# Designing a nanobody against a Lar family protein

This site asks a binder to cover loops rich in proline and other nonpolar residues while accommodating exposed backbone groups and nearby charges of both signs. It belongs to a Lar family restriction alleviation protein from Eubacteriales.

Target sequence: MSVKIPTICPYCGGKVIFTDSAVLYGGKSYGDIYLCTNCNASVGVHNGTRRPLGTLANSVLKLKRQEVHRVFDGWWKAQKLGHGEAYRWLAGQMKLPVHRTHIGQFDMVQCEQTIQAVYAAQTEKEAA

Starting nanobody (VHH): EVQLVESGGGLVQAGGSLRLSCVASGIDVSFEILAWYRQPPGNERDWVATIDGGSTYYADSVKGRFTVSRDNAKNTLYLQMNSLEPEDTATYYCWDYYEDIWGQGTLVTVSS

A model of the two together, with the target as the first chain:
Amino acid sequence: MSVKIPTICPYCGGKVIFTDSAVLYGGKSYGDIYLCTNCNASVGVHNGTRRPLGTLANSVLKLKRQEVHRVFDGWWKAQKLGHGEAYRWLAGQMKLPVHRTHIGQFDMVQCEQTIQAVYAAQTEKEAA
Amino acid sequence: EVQLVESGGGLVQAGGSLRLSCVASGIDVSFEILAWYRQPPGNERDWVATIDGGSTYYADSVKGRFTVSRDNAKNTLYLQMNSLEPEDTATYYCWDYYEDIWGQGTLVTVSS
Repeated sequence: MSVKIPTICPYCGGKVIFTDSAVLYGGKSYGDIYLCTNCNASVGVHNGTRRPLGTLANSVLKLKRQEVHRVFDGWWKAQKLGHGEAYRWLAGQMKLPVHRTHIGQFDMVQCEQTIQAVYAAQTEKEAA
Repeated sequence: EVQLVESGGGLVQAGGSLRLSCVASGIDVSFEILAWYRQPPGNERDWVATIDGGSTYYADSVKGRFTVSRDNAKNTLYLQMNSLEPEDTATYYCWDYYEDIWGQGTLVTVSS
């Protein structure tokens, strides 16, 4: 499920613009972003498009989402699950509809819950 | 169909309290980023408060006086407004970030 193009920041009400990420990274570009001009929350876009990858996030949340991806992706690939199978499992753990189970849309609490669910699954498998 | 319906507005004296409600249909409020905005007479719509997961965010002008919350069982967003001032007079709207959908608004008038 794609997130609509943001025009208003949900966290501070500031104006959201489409711009080069160089403005956040000291002149070094990592592609285009949607950026809140008041609080600097941002989100990247799908390669070659203007479609947002997820919801706006501050730098702390962006790093946390990256950590979640590393932990979750590492786990389900090691389990030899398919991508869809992995996200259906995650939806069950999070008690979310599958179409709302997108790490790019998770807040800090959901990110931590995902990490804990993966660790719990790893511990259970090792004990068996 | 996604709909948001505000209620609870009315006339209140300065120093008073009101609780606004926003009943949602077509979405589950527990999975949404939801916000309150207000439009004072003759002015533009201003952000008031947001709830996202377990986190809440407030405009400086209302911090400490207003509380945003939700009741997932009733699929309802609330705004508790305390210590109301005449400057809080506005039409209050609820907004869903994901669907970019607004309610029709509820009028709050704070008299001195």

Numbering runs sequentially along each chain, without an antibody scheme. All structures and binding effects described here are computed, and none is measured in a laboratory.

In the starting model, binder I33, T50, W95 and Y97 gather around target P10, while binder W47, D52 and Y57 meet target Y11. Binder E32 and E99 form salt bridges with target R100. Each candidate modifies the best design so far, and its swaps are carried forward only if the prediction improves.

## Candidate 1

Problem: What does D28I, in CDR1, do to the starting design?

Solution: It is predicted to diminish binding. Binder D28 has no steady target contact, and the isoleucine variant cannot be placed reliably, so the contacts leave the loss unexplained.

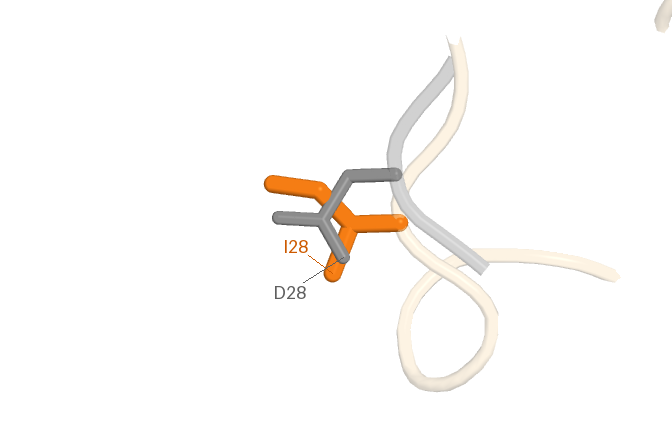
D28I has no target residue near enough to draw; close-ups show old side chains in gray, new ones in orange and target residues in blue. Each close-up shows one of several predicted models, with close polar atoms joined by dashes; the text counts only contacts that most of the models share.

## Candidate 2

Problem: How does D52F, in CDR2, affect binding?

Solution: The modelled interaction gets much stronger, and D52F is kept. The aspartate hydrogen-bonds to target Y11 but sits near the like charge of target D107. Phenylalanine gives up that bond and rests against both residues, so relieved repulsion and a broader nonpolar surface probably outweigh the loss. Elsewhere, binder W95 reaches target I8, while binder Y97 leaves target V3 and hydrogen-bonds to the backbone of target L56.

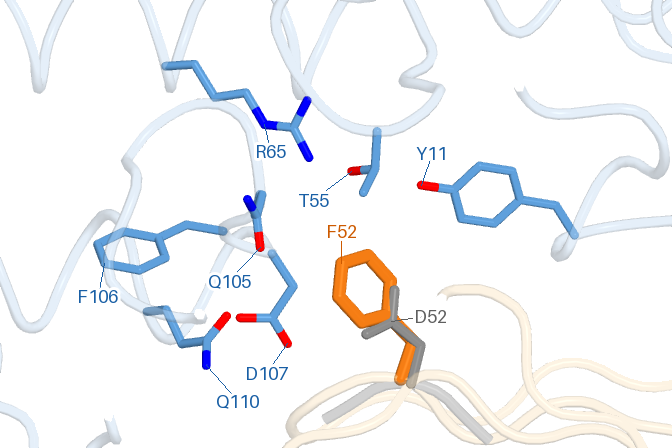
D52F is shown with target residues including Y11, F106 and D107.

## Candidate 3

Problem: What follows from F31R+F52D+Y57R, across CDR1 and CDR2?

Solution: Predicted binding falls sharply, leaving no trustworthy arrangement of the complex. Charged side chains replace the rings lying against target L96 and P97 (binder F31) and target Y11 (binder F52 and Y57). Lost nonpolar contact is a plausible cause, though no single swap can be blamed.

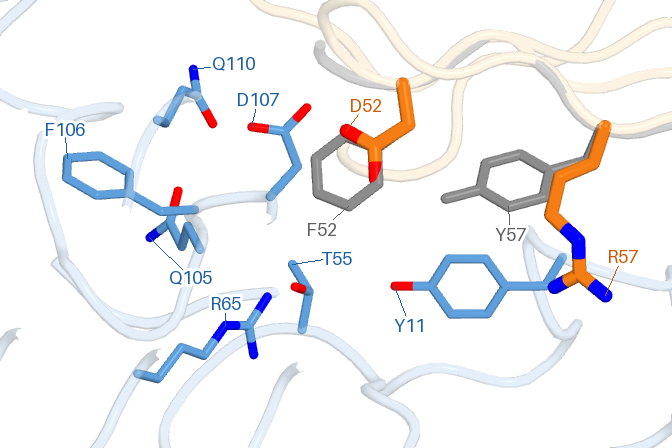
F52D+Y57R is overlaid on the earlier design's pose, near target Y11, F106 and D107.

## Candidate 4

Problem: How does I33A+Y97L+Y98W, in CDR1 and CDR3, fare?

Solution: The modelled interaction becomes far weaker, and its geometry is uncertain. Beforehand, binder I33 and Y97 both cover target P10 and T55, and binder Y98 meets target V3, T55, R100 and Q105. Alanine and leucine may leave gaps, or tryptophan may crowd its neighbours.

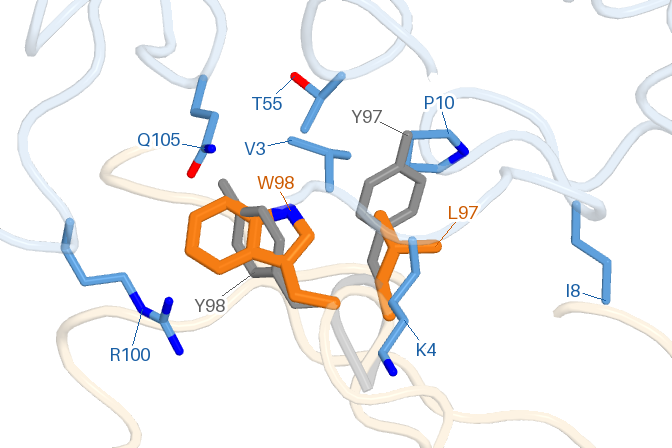
Y97L+Y98W appears with target residues including V3, P10, T55 and R100.

## Candidate 5

Problem: What happens with W95F, an exchange of aromatics in CDR3?

Solution: This swap is predicted to diminish binding greatly. Tryptophan lies against target I8 and P10, whereas the phenylalanine variant finds no dependable fit. The smaller ring probably cannot span the same nonpolar patch.

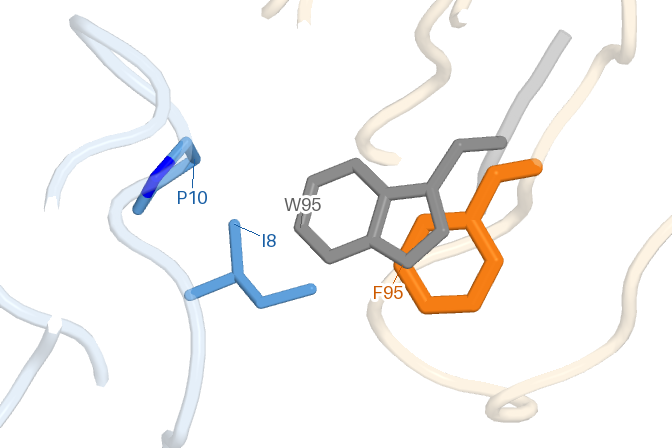
W95F is drawn beside target I8 and P10.

## Candidate 6

Problem: What is the effect of I33T, in CDR1?

Solution: A much weaker modelled interaction results, with no reliable placement. Isoleucine touches target P10 and T55. Threonine is also branched, but it is shorter and carries a hydroxyl, which likely suits the proline's nonpolar ring poorly.

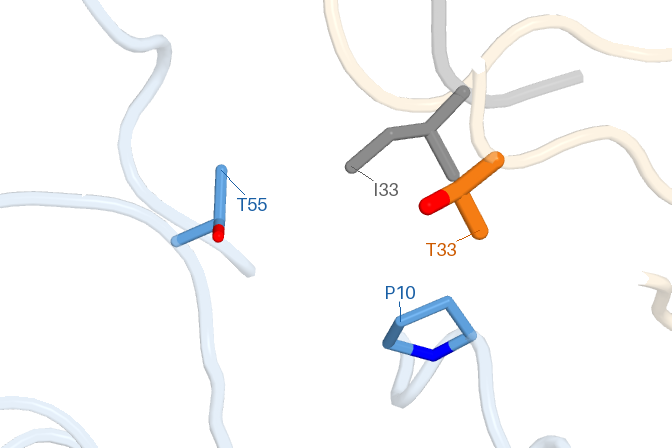
I33T is drawn beside target P10 and T55.

## Candidate 7

Problem: Where does I33T+F52D+Y57R, in CDR1 and CDR2, lead?

Solution: Expected binding drops steeply, and the new contacts cannot be read. Side chains covering target P10 and Y11 become polar or charged. Since I33T alone causes a large predicted loss, this says little about the other swaps.

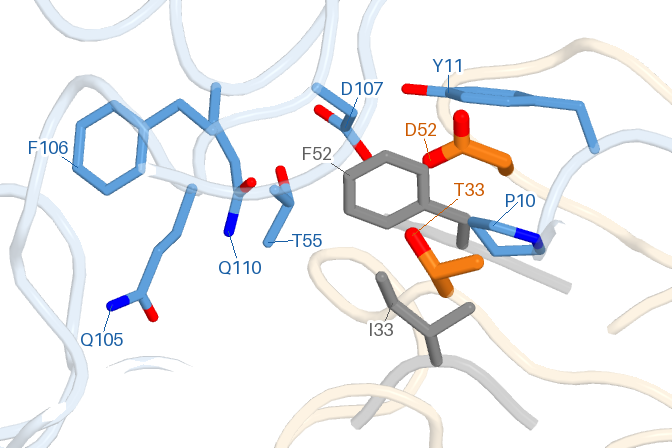
I33T+F52D is shown with target residues including P10, Y11 and D107.

## Candidate 8

Problem: How does the design respond to Y57V, in CDR2?

Solution: Its modelled interaction weakens greatly, and no convincing complex emerges. Binder Y57 leans on target Y11. Valine is nonpolar but short, which suggests that this position needs the reach or flat face of a ring.

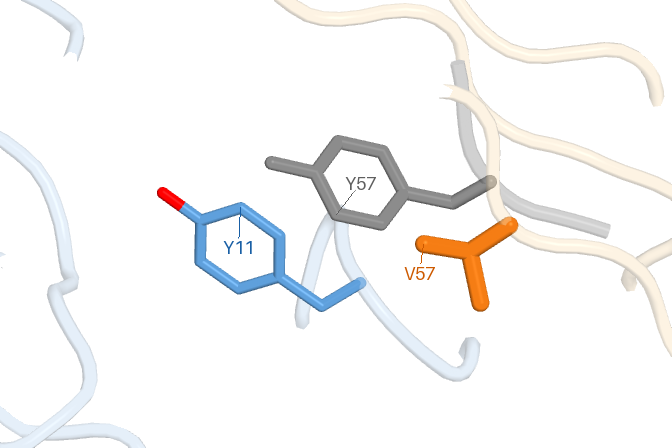
Y57V appears next to target Y11.

## Candidate 9

Problem: What does Y98M, in CDR3, change?

Solution: It is predicted to boost binding and joins D52F in the best design so far. Tyrosine contacts target V3, T55, R100 and Q105. Of these, methionine keeps only T55, but its backbone hydrogen-bonds to the backbone of target K4, while binder E99 loses its own backbone bond to that lysine. Binder Y97 regains target V3, and binder D100 meets target K4. The flexible side chain may let CDR3 settle more comfortably along the target's N-terminal segment.

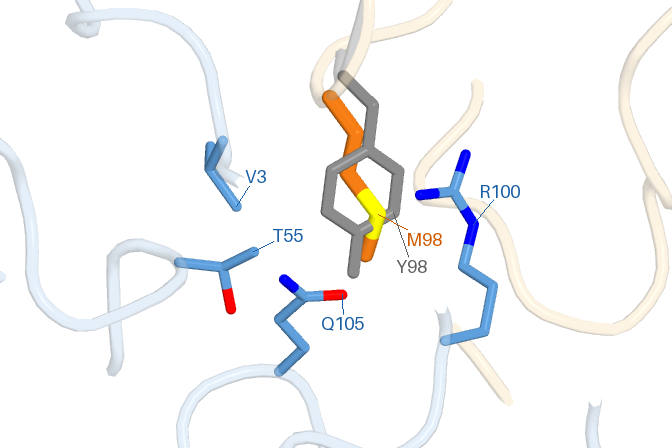
Y98M is shown among target V3, T55, R100 and Q105.

## Candidate 10

Problem: What does the CDR1 swap D28I do with binder F52 and M98 in place?

Solution: Predicted binding is essentially unchanged, so D28 stays. Neither side chain holds a steady target contact. Comparison with candidate 1 shows that a swap's computed effect can differ from one design to another.

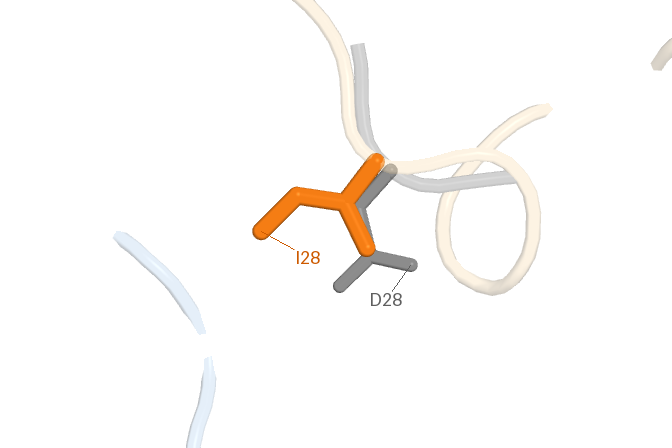
D28I is shown with no target residue within drawing range.

## Candidate 11

Problem: How does I33V, in CDR1, compare with the best design so far?

Solution: The modelled interaction gets weaker. Valine, a carbon smaller, retains isoleucine's contact with target P10 but no longer reaches target T55. Together with the larger loss from threonine, this suggests that both length and nonpolar character matter.

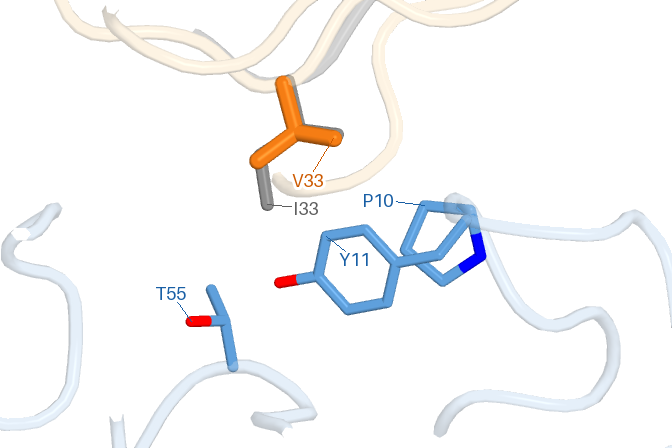
I33V is drawn with target P10, Y11 and T55.

## Candidate 12

Problem: What comes of F31L+Y97N+M98L, in CDR1 and CDR3?

Solution: The combination is predicted to diminish binding severely, and its placement is unreliable. Before the swaps, binder F31 meets target L96, and binder M98 meets target K4 and T55. Binder Y97 spreads over target V3, P6, P10, T55 and L56. Small, polar asparagine seems unlikely to cover that surface, although its effect is not isolated.

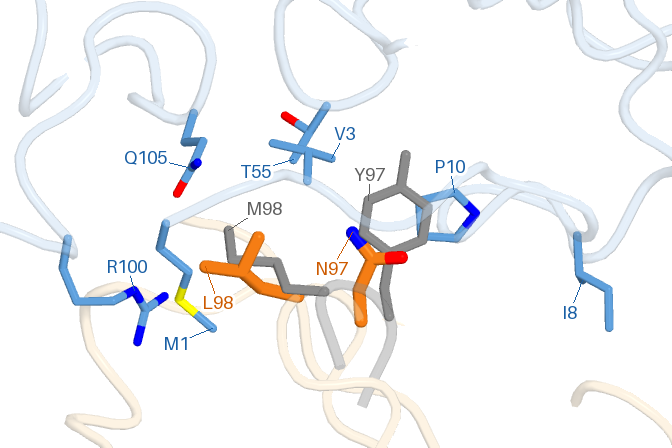
Y97N+M98L appears with target residues including V3, P10 and T55.

## Candidate 13

Problem: How does F31S+I33T+F52D, in CDR1 and CDR2, perform?

Solution: The modelled interaction is far weaker, with no well-defined complex. Smaller polar or charged groups replace the nonpolar side chains on target L96, P10 and Y11. Lost packing and renewed repulsion from target D107 could both contribute.

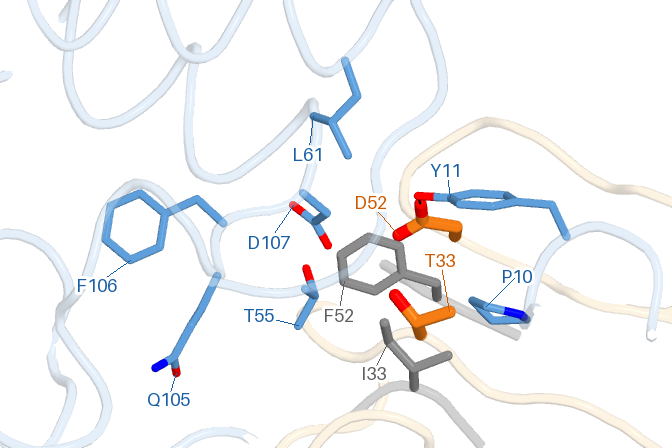
I33T+F52D is drawn with target residues including P10, Y11, T55 and D107.

## Candidate 14

Problem: What results from I27V+F52Y+Y97R, which involves every CDR?

Solution: Computed binding declines steeply, and the variant's position is uncertain. Beforehand, binder I27 only grazes target R100, and binder F52 lies on target Y11 and D107. Arginine at binder position 97 puts a charge where tyrosine covers target valine and prolines. That is a plausible culprit, but the added hydroxyl at binder position 52 may also matter.

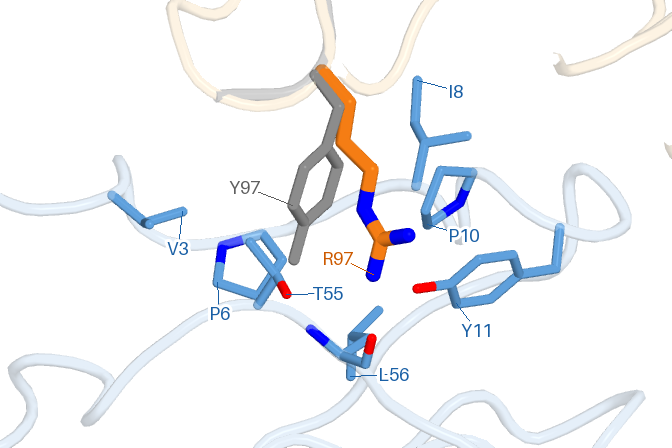
Y97R is overlaid on the earlier design's pose, near target V3, P6, P10, T55 and L56.

## Candidate 15

Problem: What does F31W, in CDR1, do?

Solution: The modelled interaction stays about level, and the swap is not kept. Tryptophan preserves phenylalanine's contact with target L96 and also reaches target Q110, but the extra contact brings no evident benefit.

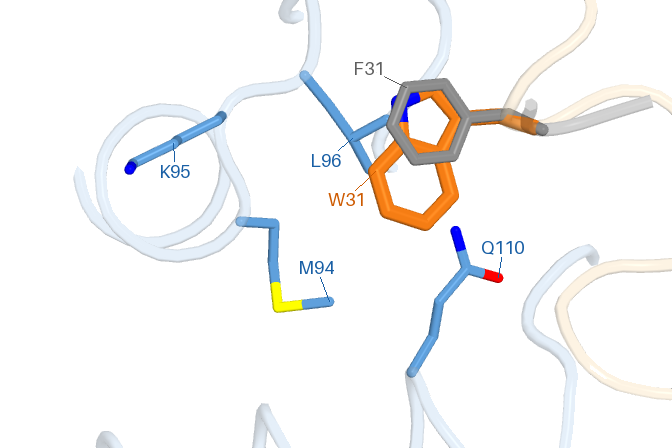
F31W is shown beside target M94, K95, L96 and Q110.

## Candidate 16

Problem: How does I27T, in CDR1, affect the design?

Solution: Expected binding hardly moves, so I27 remains. Threonine turns a glancing contact with target R100 into a hydrogen bond, but binder E99 loses its salt bridge to that arginine. The gain and loss may cancel.

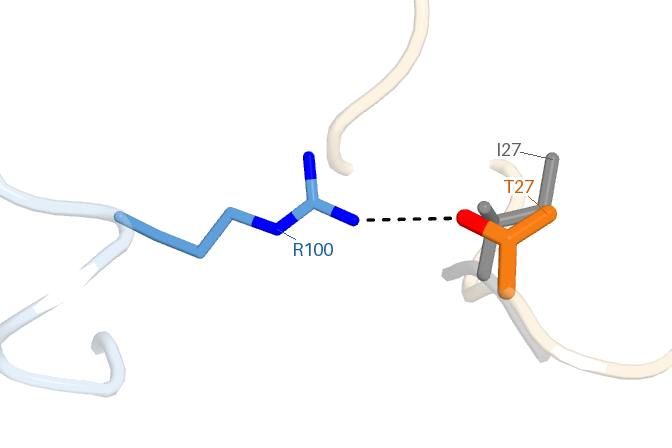
I27T appears next to target R100.

## Candidate 17

Problem: What happens with F31L+E32D+T50A, in CDR1 and CDR2?

Solution: Together they are predicted to boost binding, and all are kept. Binder L31 retains contact with target L96 and adds packing and a backbone hydrogen bond to target R100. Binder D32, though shorter than glutamate, preserves the salt bridge to that arginine.

Binder A50 only brushes target P10 and Y11, losing threonine's hydrogen bond to the P10 backbone, but binder framework residue W47 now bonds there instead. Binder I33 gains target Y11 and binder M98 gains target V3, while binder E99 and D100 lose their links to target R100 and K4, respectively. Smaller side chains may permit a closer fit, but the credit belongs to the combination.

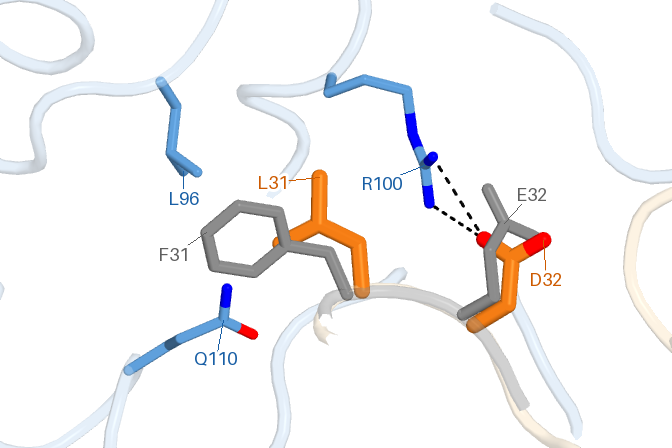
F31L+E32D is shown with target L96, R100 and Q110.

## What this target wants from a binder

The best design overall is candidate 17, carrying F31L+E32D+T50A+D52F+Y98M. Its interface is confidently modelled, and its predicted binding is far stronger than that of the starting design.

Final sequence: EVQLVESGGGLVQAGGSLRLSCVASGIDVSLDILAWYRQPPGNERDWVAAIFGGSTYYADSVKGRFTVSRDNAKNTLYLQMNSLEPEDTATYYCWDYMEDIWGQGTLVTVSS

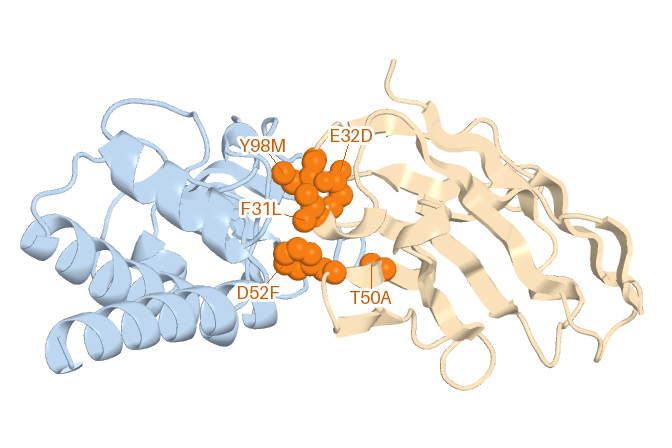
The whole final complex shows the target in pale blue, the binder in pale orange and side chains that differ from the start as orange spheres.

The predictions favor nonpolar cover around target P10 and Y11: isoleucine at binder position 33, tryptophan at 95, and aromatic rings at 52 and 57. Binder W47 and Y97 combine packing with hydrogen bonds to the target backbone, although W47 is never varied and Y97 changes only alongside other swaps.

Toward the edges, the models favor flexible methionine at binder position 98 and the combination of L31, D32 and A50, which keeps an acid paired with target R100. They argue against shrinking binder positions 33, 57 or 95, making position 33 polar, or placing a negative charge at position 52, beside target D107.